The target was peptide deformylase from Brevundimonas.

Target sequence: MTIRRILTIDNAADLAILKQVSRPVEVVDDSVRALMDDMLETMYDAPGIGLAAVQIGDLRRVVVMDLGDGPVPEDAPAVPEGQDPPRVPNPRYFVNPEVLWASDETFCYEEGCLSIPEYFDQVERPARIRVAYLNREGERVEEEIEGLYAVCYQHELDHLNGVLFIDHLSRLRKDRAMAKVKKTMRAREAA

Starting binder sequence: SIIFLRIYAKLLIARVSPSKRKKYRRMYEKAKDSEEALYELIDMLAKELGFKKLSDVDIKYPM

Predicted starting complex, target first:
């Protein structure tokens, strides 16, 4: 497993790649699974809860996600007052993800992106969706999802279509996002 | 799992003032392999950000 460089929008070459439409995977083989392993470790290290392959420069339609929504073990120690229970890993893998149906009802969530560092803004998306994808074993899965899971799925699917979450914002907010990212990346370079 | 404690700590460090981030990154490197040490660091970071308890912190996760 290898930590990969995450492409960021302040870099013109990176942005050009991020705007491309990713290609379908024909078979989920060991090459695709190795990519997904690198993506998951890259996502954890960043840190984030979702990553699309294009964000590390790979133009295959592959997404990884972990919302920390795994089951809490029955024997977990009591959580000290004022602390939340520890989140349990629940890695998810999506190959050739699609949306089959989306509700008219929407959900507004403050989104951020590993390719747009330290910028968060409100995005409105369908609240419930029916999805289909191939899992890590290449099996087709179809399910209905909602909440943060649905937000994250749609965010990552947009990446595979060359769409950034800031493309949903007003021109003014999109310009603010770019200015913020350039400032952030200059500060990281100086450190 | 320790993975999400590491994520929490890193996200909180990014929210402290830039002048303090180097100190907390060093503390993170010492703490990153211990759940107890990560909980202590997270508690210190929540207080640095002005929260009485971690459950009051609105954690924003990049996706």
């Amino acid at each position: 497993m290898t930590i990969r460089r995450i492409l960021t929008i302040d870099n013109a070459a990176d942005l050009a790649i991020l705007k491309q439409v990713s290609r379908p995977v024909e078979v989920v083989d060991d090459s695709v699974r190795a990519l997904m392993d690198d993506m998951l470790e890259t996502m954890y290290d960043a840190p984030g809860i979702g990553l699309a392959a294009v964000q590390i420069g790979d133009l295959r339609r592959v997404v990884v996600m972990d919302l920390g929504d795994g089951p809490v073990p029955e024997d977990a120690p009591a959580v000290p007052e004022g602390q939340d229970p520890p989140r349990v890993p629940n890695p998810r893998y999506f190959v050739n993800p699609e949306v089959l149906w989306a509700s008219d009802e929407t959900f507004c969530y403050e989104e951020g992106c590993l390719s747009i560092p330290e910028y968060f803004d409100q995005v409105e998306r369908p609240a419930r969706i029916r999805v289909a994808y191939l899992n890590r074993e290449g099996e087709r899965v179809e399910e209905e999802i909602e909440g943060l899971y649905a937000v994250c799925y749609q965010h990552e699917l947009d990446h595979l279509n060359g769409v950034l979450f800031i493309d949903h914002l007003s021109r003014l907010r999109k310009d603010r996002a770019m200015a913020k990212v350039k400032k952030t990346m200059r500060a990281r370079e100086a450190a | 799992s320790i993975i999400f404690l590491r994520i929490y700590a890193k996200l909180l460090i990014a929210r402290v003032s830039p002048s303090k981030r180097k100190k907390y990154r060093r503390m993170y490197e010492k703490a990153k392999d211990s759940e107890e040490a990560l909980y202590e660091l997270i508690d210190m970071l929540a207080k640095e950000l002005g929260f009485k308890k971690l459950s009051d912190v609105d954690i924003k996760y990049p996706m």

All structures and binding outcomes described here were predicted from computed models of the complex, not measured.

## Mutant 1

The mutations were p.Phe4Thr + p.Lys60Glu + p.Pro62Leu. Phe4, in the binder's first helix, lay against target Asp66, Leu67, Gly68, Arg87 and Pro89. In the binder's C-terminal loop, Lys60 formed a salt bridge with target Glu110, while Pro62 touched target Cys113, Leu114 and Phe120 and shared a backbone hydrogen bond with Ile49.

The mutant was predicted to bind far more weakly than the starting design, which remained the running best. It could not be placed reliably. Losing a broad aromatic surface, facing Glu110 with like charge and loosening the tail were all plausible causes.

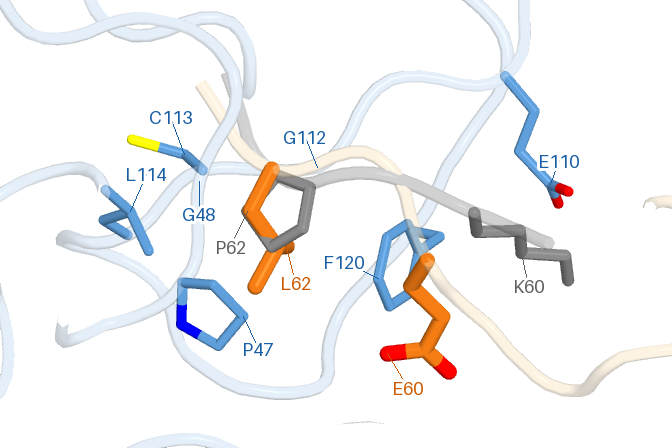
The sites of p.Pro62Leu and p.Lys60Glu with target Glu110, Cys113, Leu114 and Phe120, showing old side chains in gray, new ones in orange and target residues in blue. The close-ups each come from a single predicted structure, whose polar contacts are dashed; the discussion ignores those that don't recur across predictions.

## Mutant 2

In p.Ile7Phe + p.Lys10Arg + p.Lys60Glu, the Lys60 mutation accompanied two in the first helix. Binder Ile7 and Lys10 both rested on target Pro47, and Lys10 also made a salt bridge and a hydrogen bond with target Asp45.

The modelled interaction became much weaker, with no dependable binding geometry. Arginine preserved the positive charge, but two bulkier side chains may have crowded Pro47, and Glu60 was again a suspect.

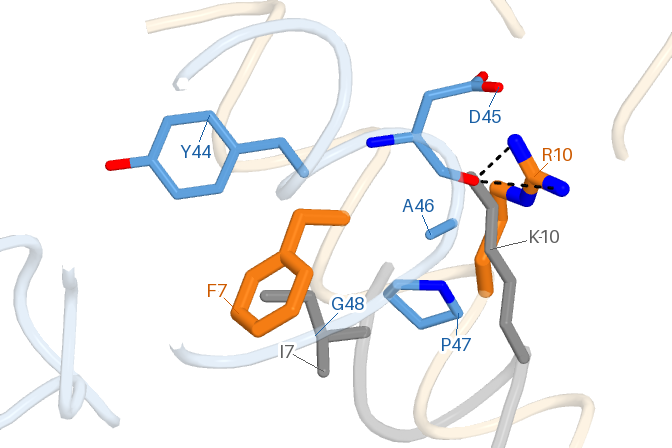
The sites of p.Lys10Arg and p.Ile7Phe beside target Tyr44, Asp45 and Pro47.

## Mutant 3

The pair p.Lys53Tyr + p.Leu54Glu altered a binder loop beside target Gly82. Lys53 touched that glycine, and Leu54 was hydrogen-bonded to it, backbone to backbone.

This mutant ranked far lower, and its position on the target was uncertain. Glu54 may have been unwelcome in the vicinity of target Asp84, although its effect could not be separated from that of Tyr53.

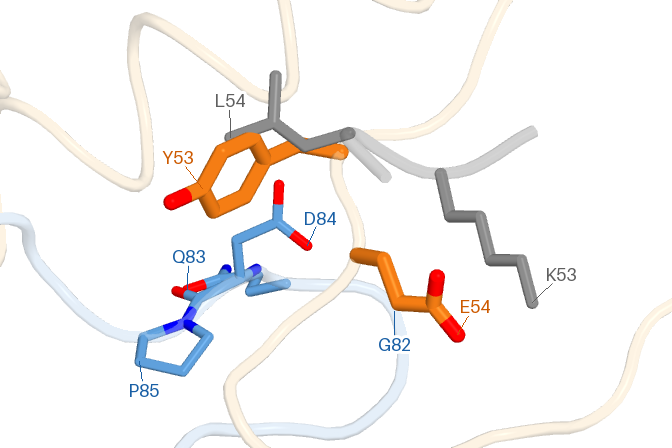
The sites of p.Leu54Glu and p.Lys53Tyr near target Gly82, Gln83 and Asp84, with the mutant overlaid on the earlier pose.

## Mutant 4

Next came p.Tyr39Ile + p.Ser55Glu + p.Tyr61Leu. Tyr39, in the binder's third helix, touched target Gln83. Binder Ser55 shared a backbone hydrogen bond with target Gly82, and binder Tyr61 leaned on target Ile49.

The combination was predicted to be strongly deleterious. Leu61 still reached Ile49, and binder Tyr8 gained a hydrogen bond to target Arg87, but Ile39 made no lasting contact and Glu55 only grazed Gln83. A looser hold on the target's Gly82–Gln83 loop was a likely cause.

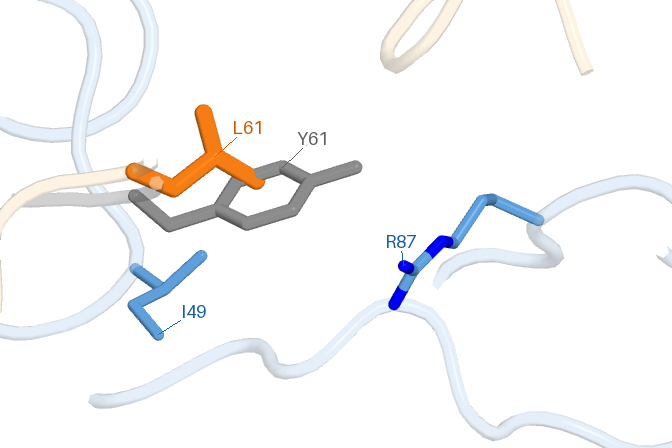
The site of p.Tyr61Leu with target Ile49 and Arg87.

## Mutant 5

This mutant carried p.Ile3Val + p.Lys10Tyr + p.Met63Ile. Binder Ile3 touched target Tyr44 and Pro89, and Lys10 paired with target Asp45. Met63, the binder's last residue, sat in a target pocket lined by Ile49, Tyr109, Glu111, Val151, Cys152 and His155, its backbone hydrogen-bonded to Gly112 and His155.

Predicted binding was far weaker, and no trustworthy pose emerged. Two mutations exchanged one hydrophobic residue for another, so the lost charge at position 10 seemed the likeliest cause.

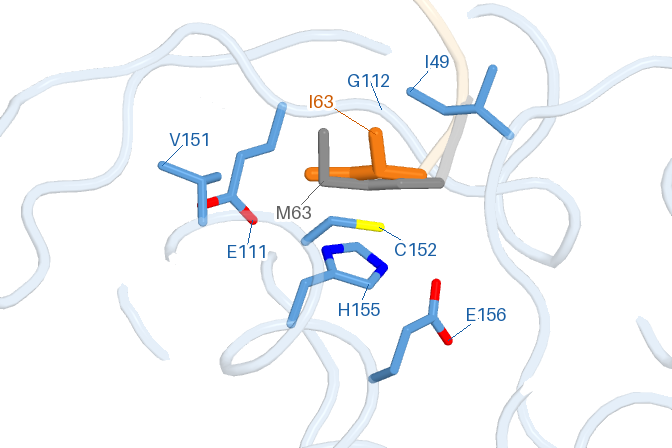
The site of p.Met63Ile among target Ile49, Val151, Cys152 and His155.

## Mutant 6

In p.Ile7Met + p.Leu54Pro, the binder residues replaced were Ile7, on target Pro47, and Leu54, with its backbone bond to target Gly82.

The mutant was predicted to bind more tightly and became the running best. Met7 reached target Tyr44 and Gly48 as well as Pro47. Pro54 traded the hydrogen bond for contact with target Gln83, and binder Tyr39 gained contact with target Pro80 and a backbone hydrogen bond to Gln83. Flexible methionine may have fitted the surface better, and proline may have stiffened the binder's loop. The salt bridge from binder Lys60 to target Glu110 disappeared, suggesting that it was dispensable.

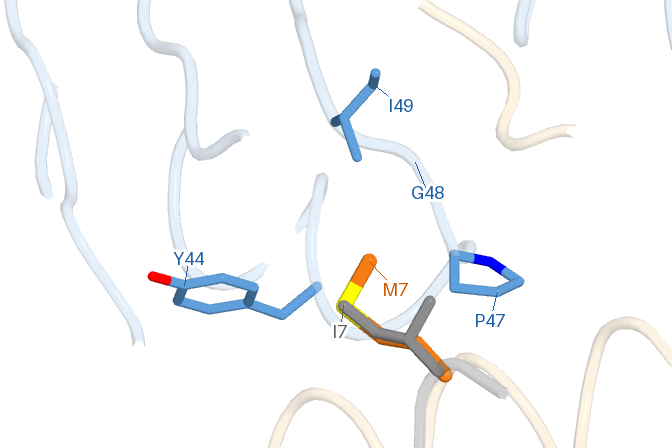
The site of p.Ile7Met with target Tyr44, Pro47 and Gly48.

## Mutant 7

The set p.Phe4Asn + p.Lys10Tyr + p.Ser55Ala replaced the binder's ring beside target Leu67 and Pro89, its lysine at target Asp45, and a serine that now made two hydrogen bonds to target Gly82.

It ranked far below the running best and lacked a reliable pose. Each mutation removed something potentially useful: a nonpolar surface, a charge or a hydroxyl group.

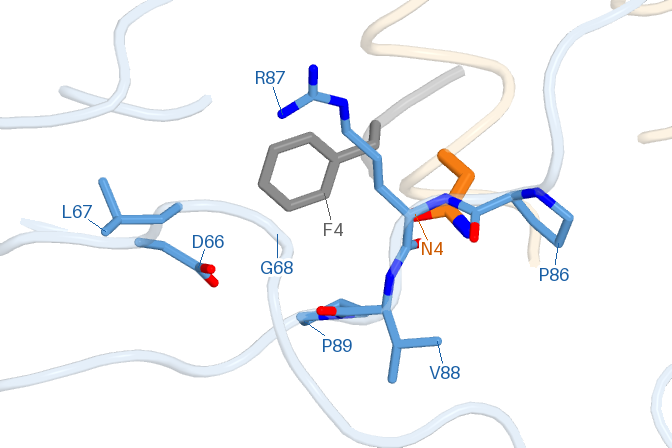
The site of p.Phe4Asn near target Leu67, Arg87 and Pro89, with the mutant overlaid on the earlier pose.

## Mutant 8

Both mutations in p.Met7Leu + p.Lys10Gln faced the target stretch from Tyr44 to Gly48, where binder Met7 made close contact and Lys10 held Asp45.

The modelled interaction weakened sharply, leaving the binder's placement unresolved. Glutamine can donate hydrogen bonds but cannot form a salt bridge, and branched leucine may have fitted less well than methionine.

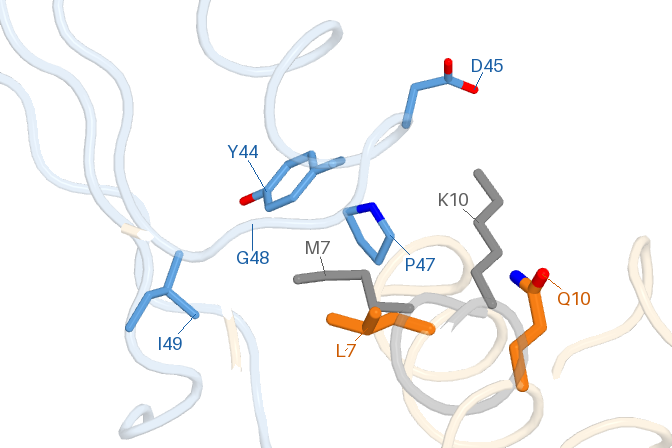
The sites of p.Met7Leu and p.Lys10Gln with target Tyr44, Asp45, Pro47 and Gly48.

## Mutant 9

Three binder regions changed in p.Ile3Phe + p.Arg21Ala + p.Ser55His. Ile3 touched target Tyr44, Arg21 in the second helix brushed target Glu118, and Ser55 bonded to target Gly82.

The prediction was for much weaker binding. Phe3 left Tyr44 and only skimmed target Pro89, while Ala21 made no stable contact. His55 kept one hydrogen bond to Gly82 and touched target Asp84, but lost the bond between backbones. Larger side chains may have fitted poorly at positions 3 and 55.

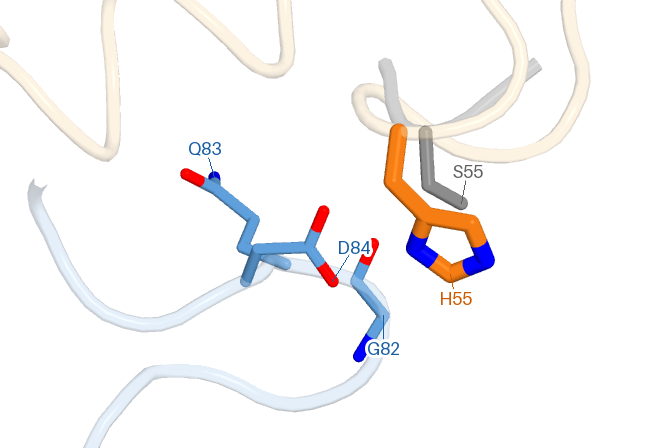
The site of p.Ser55His beside target Gly82, Gln83 and Asp84.

## Mutant 10

In p.Leu11Tyr + p.Pro54Glu + p.Tyr61Asn, the outgoing binder residues lay against target Pro47, Gln83 and Ile49, respectively.

These mutations were predicted to be highly deleterious, and no well-defined complex resulted. All three put a more polar side chain at a packing contact. Glu54 had also been present in the low-ranking mutant 3, though never alone.

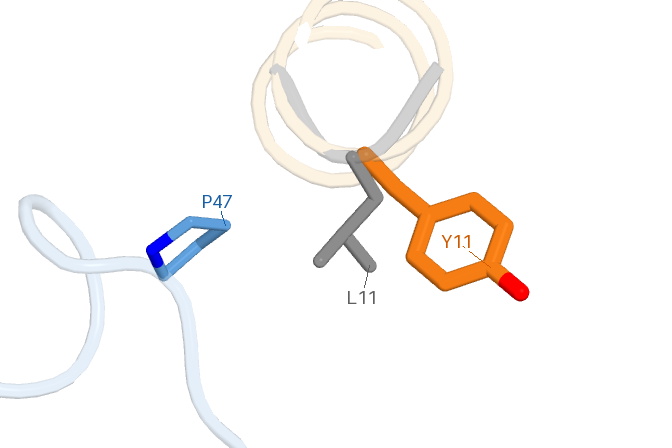
The site of p.Leu11Tyr near target Pro47, with the mutant overlaid on the earlier pose.

## Mutant 11

The pair p.Tyr39Ile + p.Met63Asn replaced the binder's tyrosine at target Pro80 and Gln83 and its methionine in the pocket by target Cys152.

The mutant ranked far lower, without a credible pose. Asparagine probably suited the partly hydrophobic pocket poorly, and Ile39 had already failed to hold Gln83 in mutant 4.

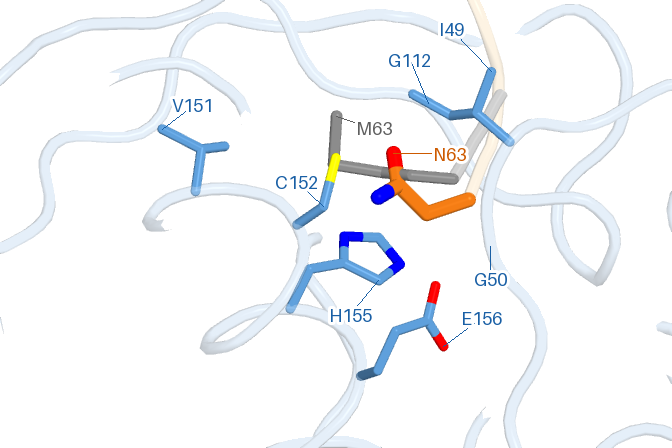
The site of p.Met63Asn among target Ile49, Val151, Cys152 and His155.

## Mutant 12

With p.Phe4Trp + p.Met63Ile, the binder changed at its two broadest contacts: Phe4 on the target patch around Leu67, and Met63 in the pocket.

The pair was predicted to be about neutral, and the running best was kept. Trp4 preserved the ring's contacts and added target Ile49, and the Lys60 salt bridge returned. Ile63 stayed in the pocket, bonded to target Gly112, but lost contact with Val151 and the hydrogen bond to His155. Both sites seemed to accept another hydrophobic residue, although a gain could have masked a loss.

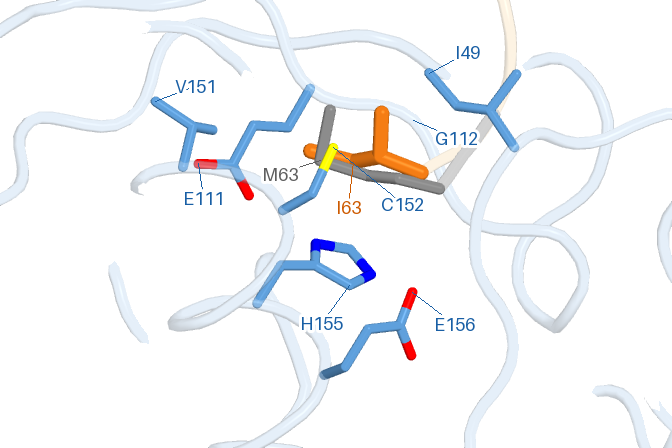
The site of p.Met63Ile with target Ile49, Gly112, Val151 and His155.

## Mutant 13

None of the binder residues replaced in p.Val16Leu + p.Ser17Pro + p.Glu36Lys made sustained contact with the target. The first two lay in a loop, and the last in the third helix.

The modelled interaction grew stronger, making this the running best. The new residues also stayed off the target, while binder Leu5 gained contact with target Pro86. The contacts offered little explanation, and the effect may have come through the binder's own fold.

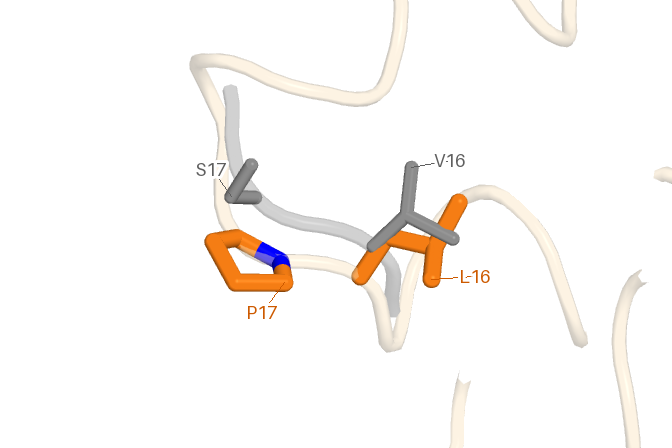
The sites of p.Val16Leu and p.Ser17Pro, with no target residue near enough to be drawn.

## Mutant 14

The mutations p.Phe4Tyr + p.Leu5Phe + p.Ala14Ile all fell in the binder's first helix. Phe4 covered the target's Leu67 patch, Leu5 touched target Pro86, and Ala14 just reached target Glu118.

This mutant was predicted to bind far more weakly. Tyr4 made hydrogen bonds to target Asp66 and Gly68 but left Leu67, and Phe5 lost its footing on the target. Ile14 pressed against Glu118 and the Lys60 salt bridge formed, yet binder Tyr39 lost target Pro80 and Gln83. The new polar bonds may have come at the cost of shifting the binder.

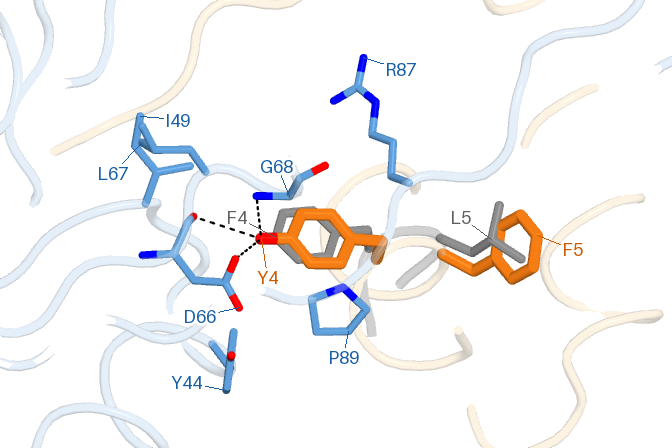
The sites of p.Phe4Tyr and p.Leu5Phe with target Asp66, Leu67, Gly68 and Arg87.

## Mutant 15

The pair p.Tyr8Glu + p.Lys52Asp put acidic residues in the binder's first helix and a loop, replacing two that had no persistent target contact.

It ranked higher and took over as the running best. Asp52 remained off the target, Glu8 came close to the like-charged target Asp84, and binder Leu5 and Met7 lost target Pro86 and Tyr44, respectively. These contacts did not explain the gain.

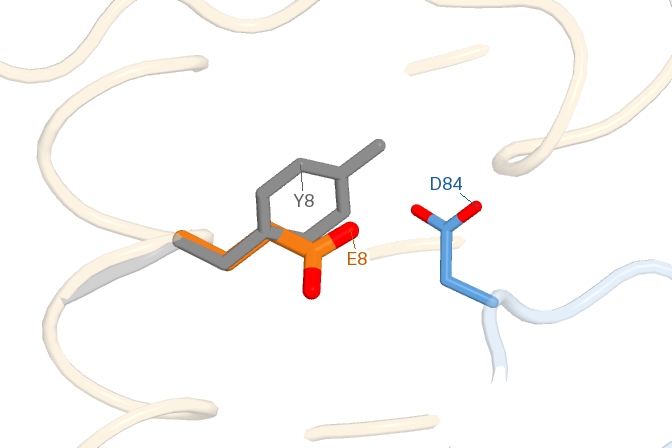
The site of p.Tyr8Glu near target Asp84.

## Mutant 16

In p.Ile3Val + p.Ala14Val, valine replaced binder Ile3, against target Tyr44, and Ala14, at the fringe of target Glu118.

Predicted binding was essentially unchanged, and the running best stood. Both valines kept their predecessors' contacts, and binder Met7 regained Tyr44. With Val3 and Ile63 each tolerated in another mutant, Tyr10 looked still more likely to have caused the drop in mutant 5.

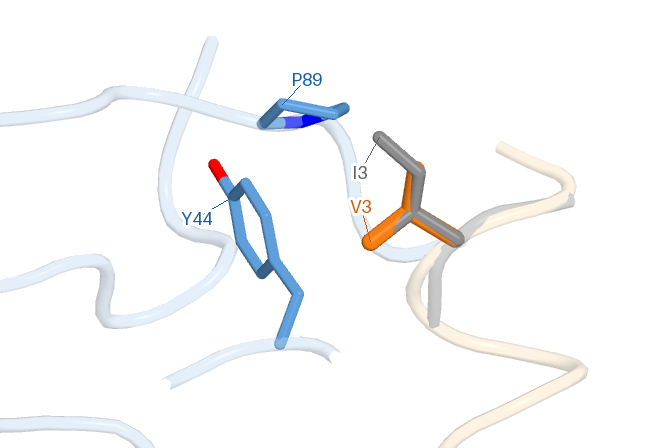
The site of p.Ile3Val with target Tyr44 and Pro89.

## Mutant 17

This mutant combined p.Lys10Phe + p.Tyr39Leu + p.Pro62Ala. Binder Lys10 held target Asp45, Tyr39 now spanned target Val79, Pro80 and Gln83, and Pro62 touched target Cys113, Leu114 and Phe120.

The modelled interaction was much weaker. Phe10 kept target Pro47 but lost Asp45, Leu39 scarcely reached Gln83, and Ala62 lost Phe120. Binder Arg21 also lost a salt bridge with target Glu118, and Pro54 left Gln83. Recovered contacts at Met7 and Lys60 apparently could not offset losses at so many sites.

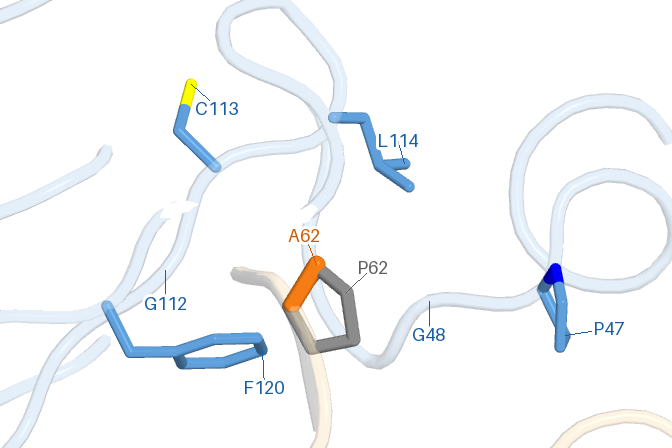
The site of p.Pro62Ala with target Cys113, Leu114 and Phe120.

## Mutant 18

In p.Phe4Tyr + p.Lys10Tyr + p.Tyr61Asn, the binder residues replaced were Phe4 on the target's Leu67 patch, Lys10 at target Asp45, and Tyr61, now touching target Ile49 and Arg87.

The mutant ranked far lower and had no reliable placement. Each mutation had already appeared in a low-ranking mutant, so any or all could have contributed.

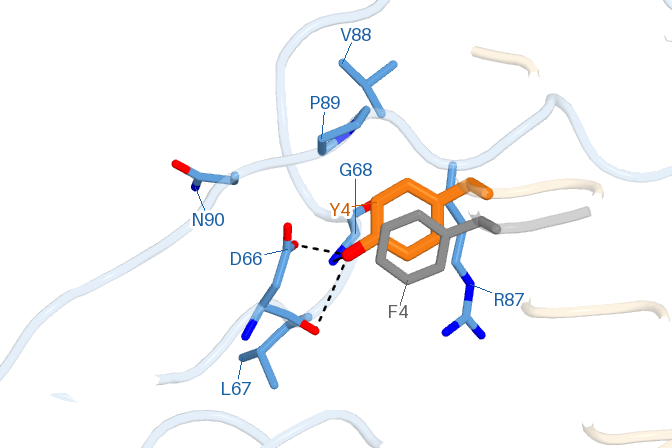
The site of p.Phe4Tyr with target Asp66, Leu67, Gly68 and Pro89.

## The resulting design and the target's preferences

The best design overall was mutant 15, carrying p.Ile7Met + p.Tyr8Glu + p.Val16Leu + p.Ser17Pro + p.Glu36Lys + p.Lys52Asp + p.Leu54Pro. It ranked far above the starting design, and its interface was modelled with confidence.

Final binder sequence: SIIFLRMEAKLLIARLPPSKRKKYRRMYEKAKDSEKALYELIDMLAKELGFDKPSDVDIKYPM

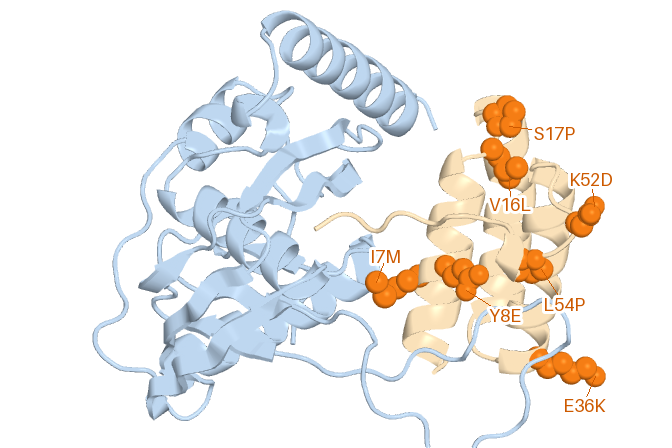
The whole final complex, with the target in pale blue, the binder in pale orange and the side chains that differ from the start as orange spheres.

The predictions favored a binder that held three regions of the target, although no mutation was tested alone. In the first helix, they favored phenylalanine or tryptophan at position 4 against target Leu67 and Pro89, isoleucine or valine at 3 against target Tyr44, and methionine at 7 and leucine at 11 against target Pro47. Lysine at 10 paired with target Asp45, and every mutant that replaced it ranked far lower, even with arginine.

At the target's Val79–Asp84 loop, the preferred binder residues were Tyr39 for reach, Pro54 for packing and the small Ser55 for hydrogen bonds to Gly82. In the tail, the models favored Tyr61 on target Ile49, Pro62 against Cys113, Leu114 and Phe120, and hydrophobic methionine or isoleucine in the pocket at 63, with backbone bonds to target Ile49 and Gly112. The salt bridge to target Glu110 appeared optional, and two of the gains came from positions with little or no target contact.

The predictions argued against side chains bearing a hydroxyl or amide at binder position 4, asparagine at 61 or 63, aliphatic replacements for Tyr39, and glutamate at 54, 55 or 60.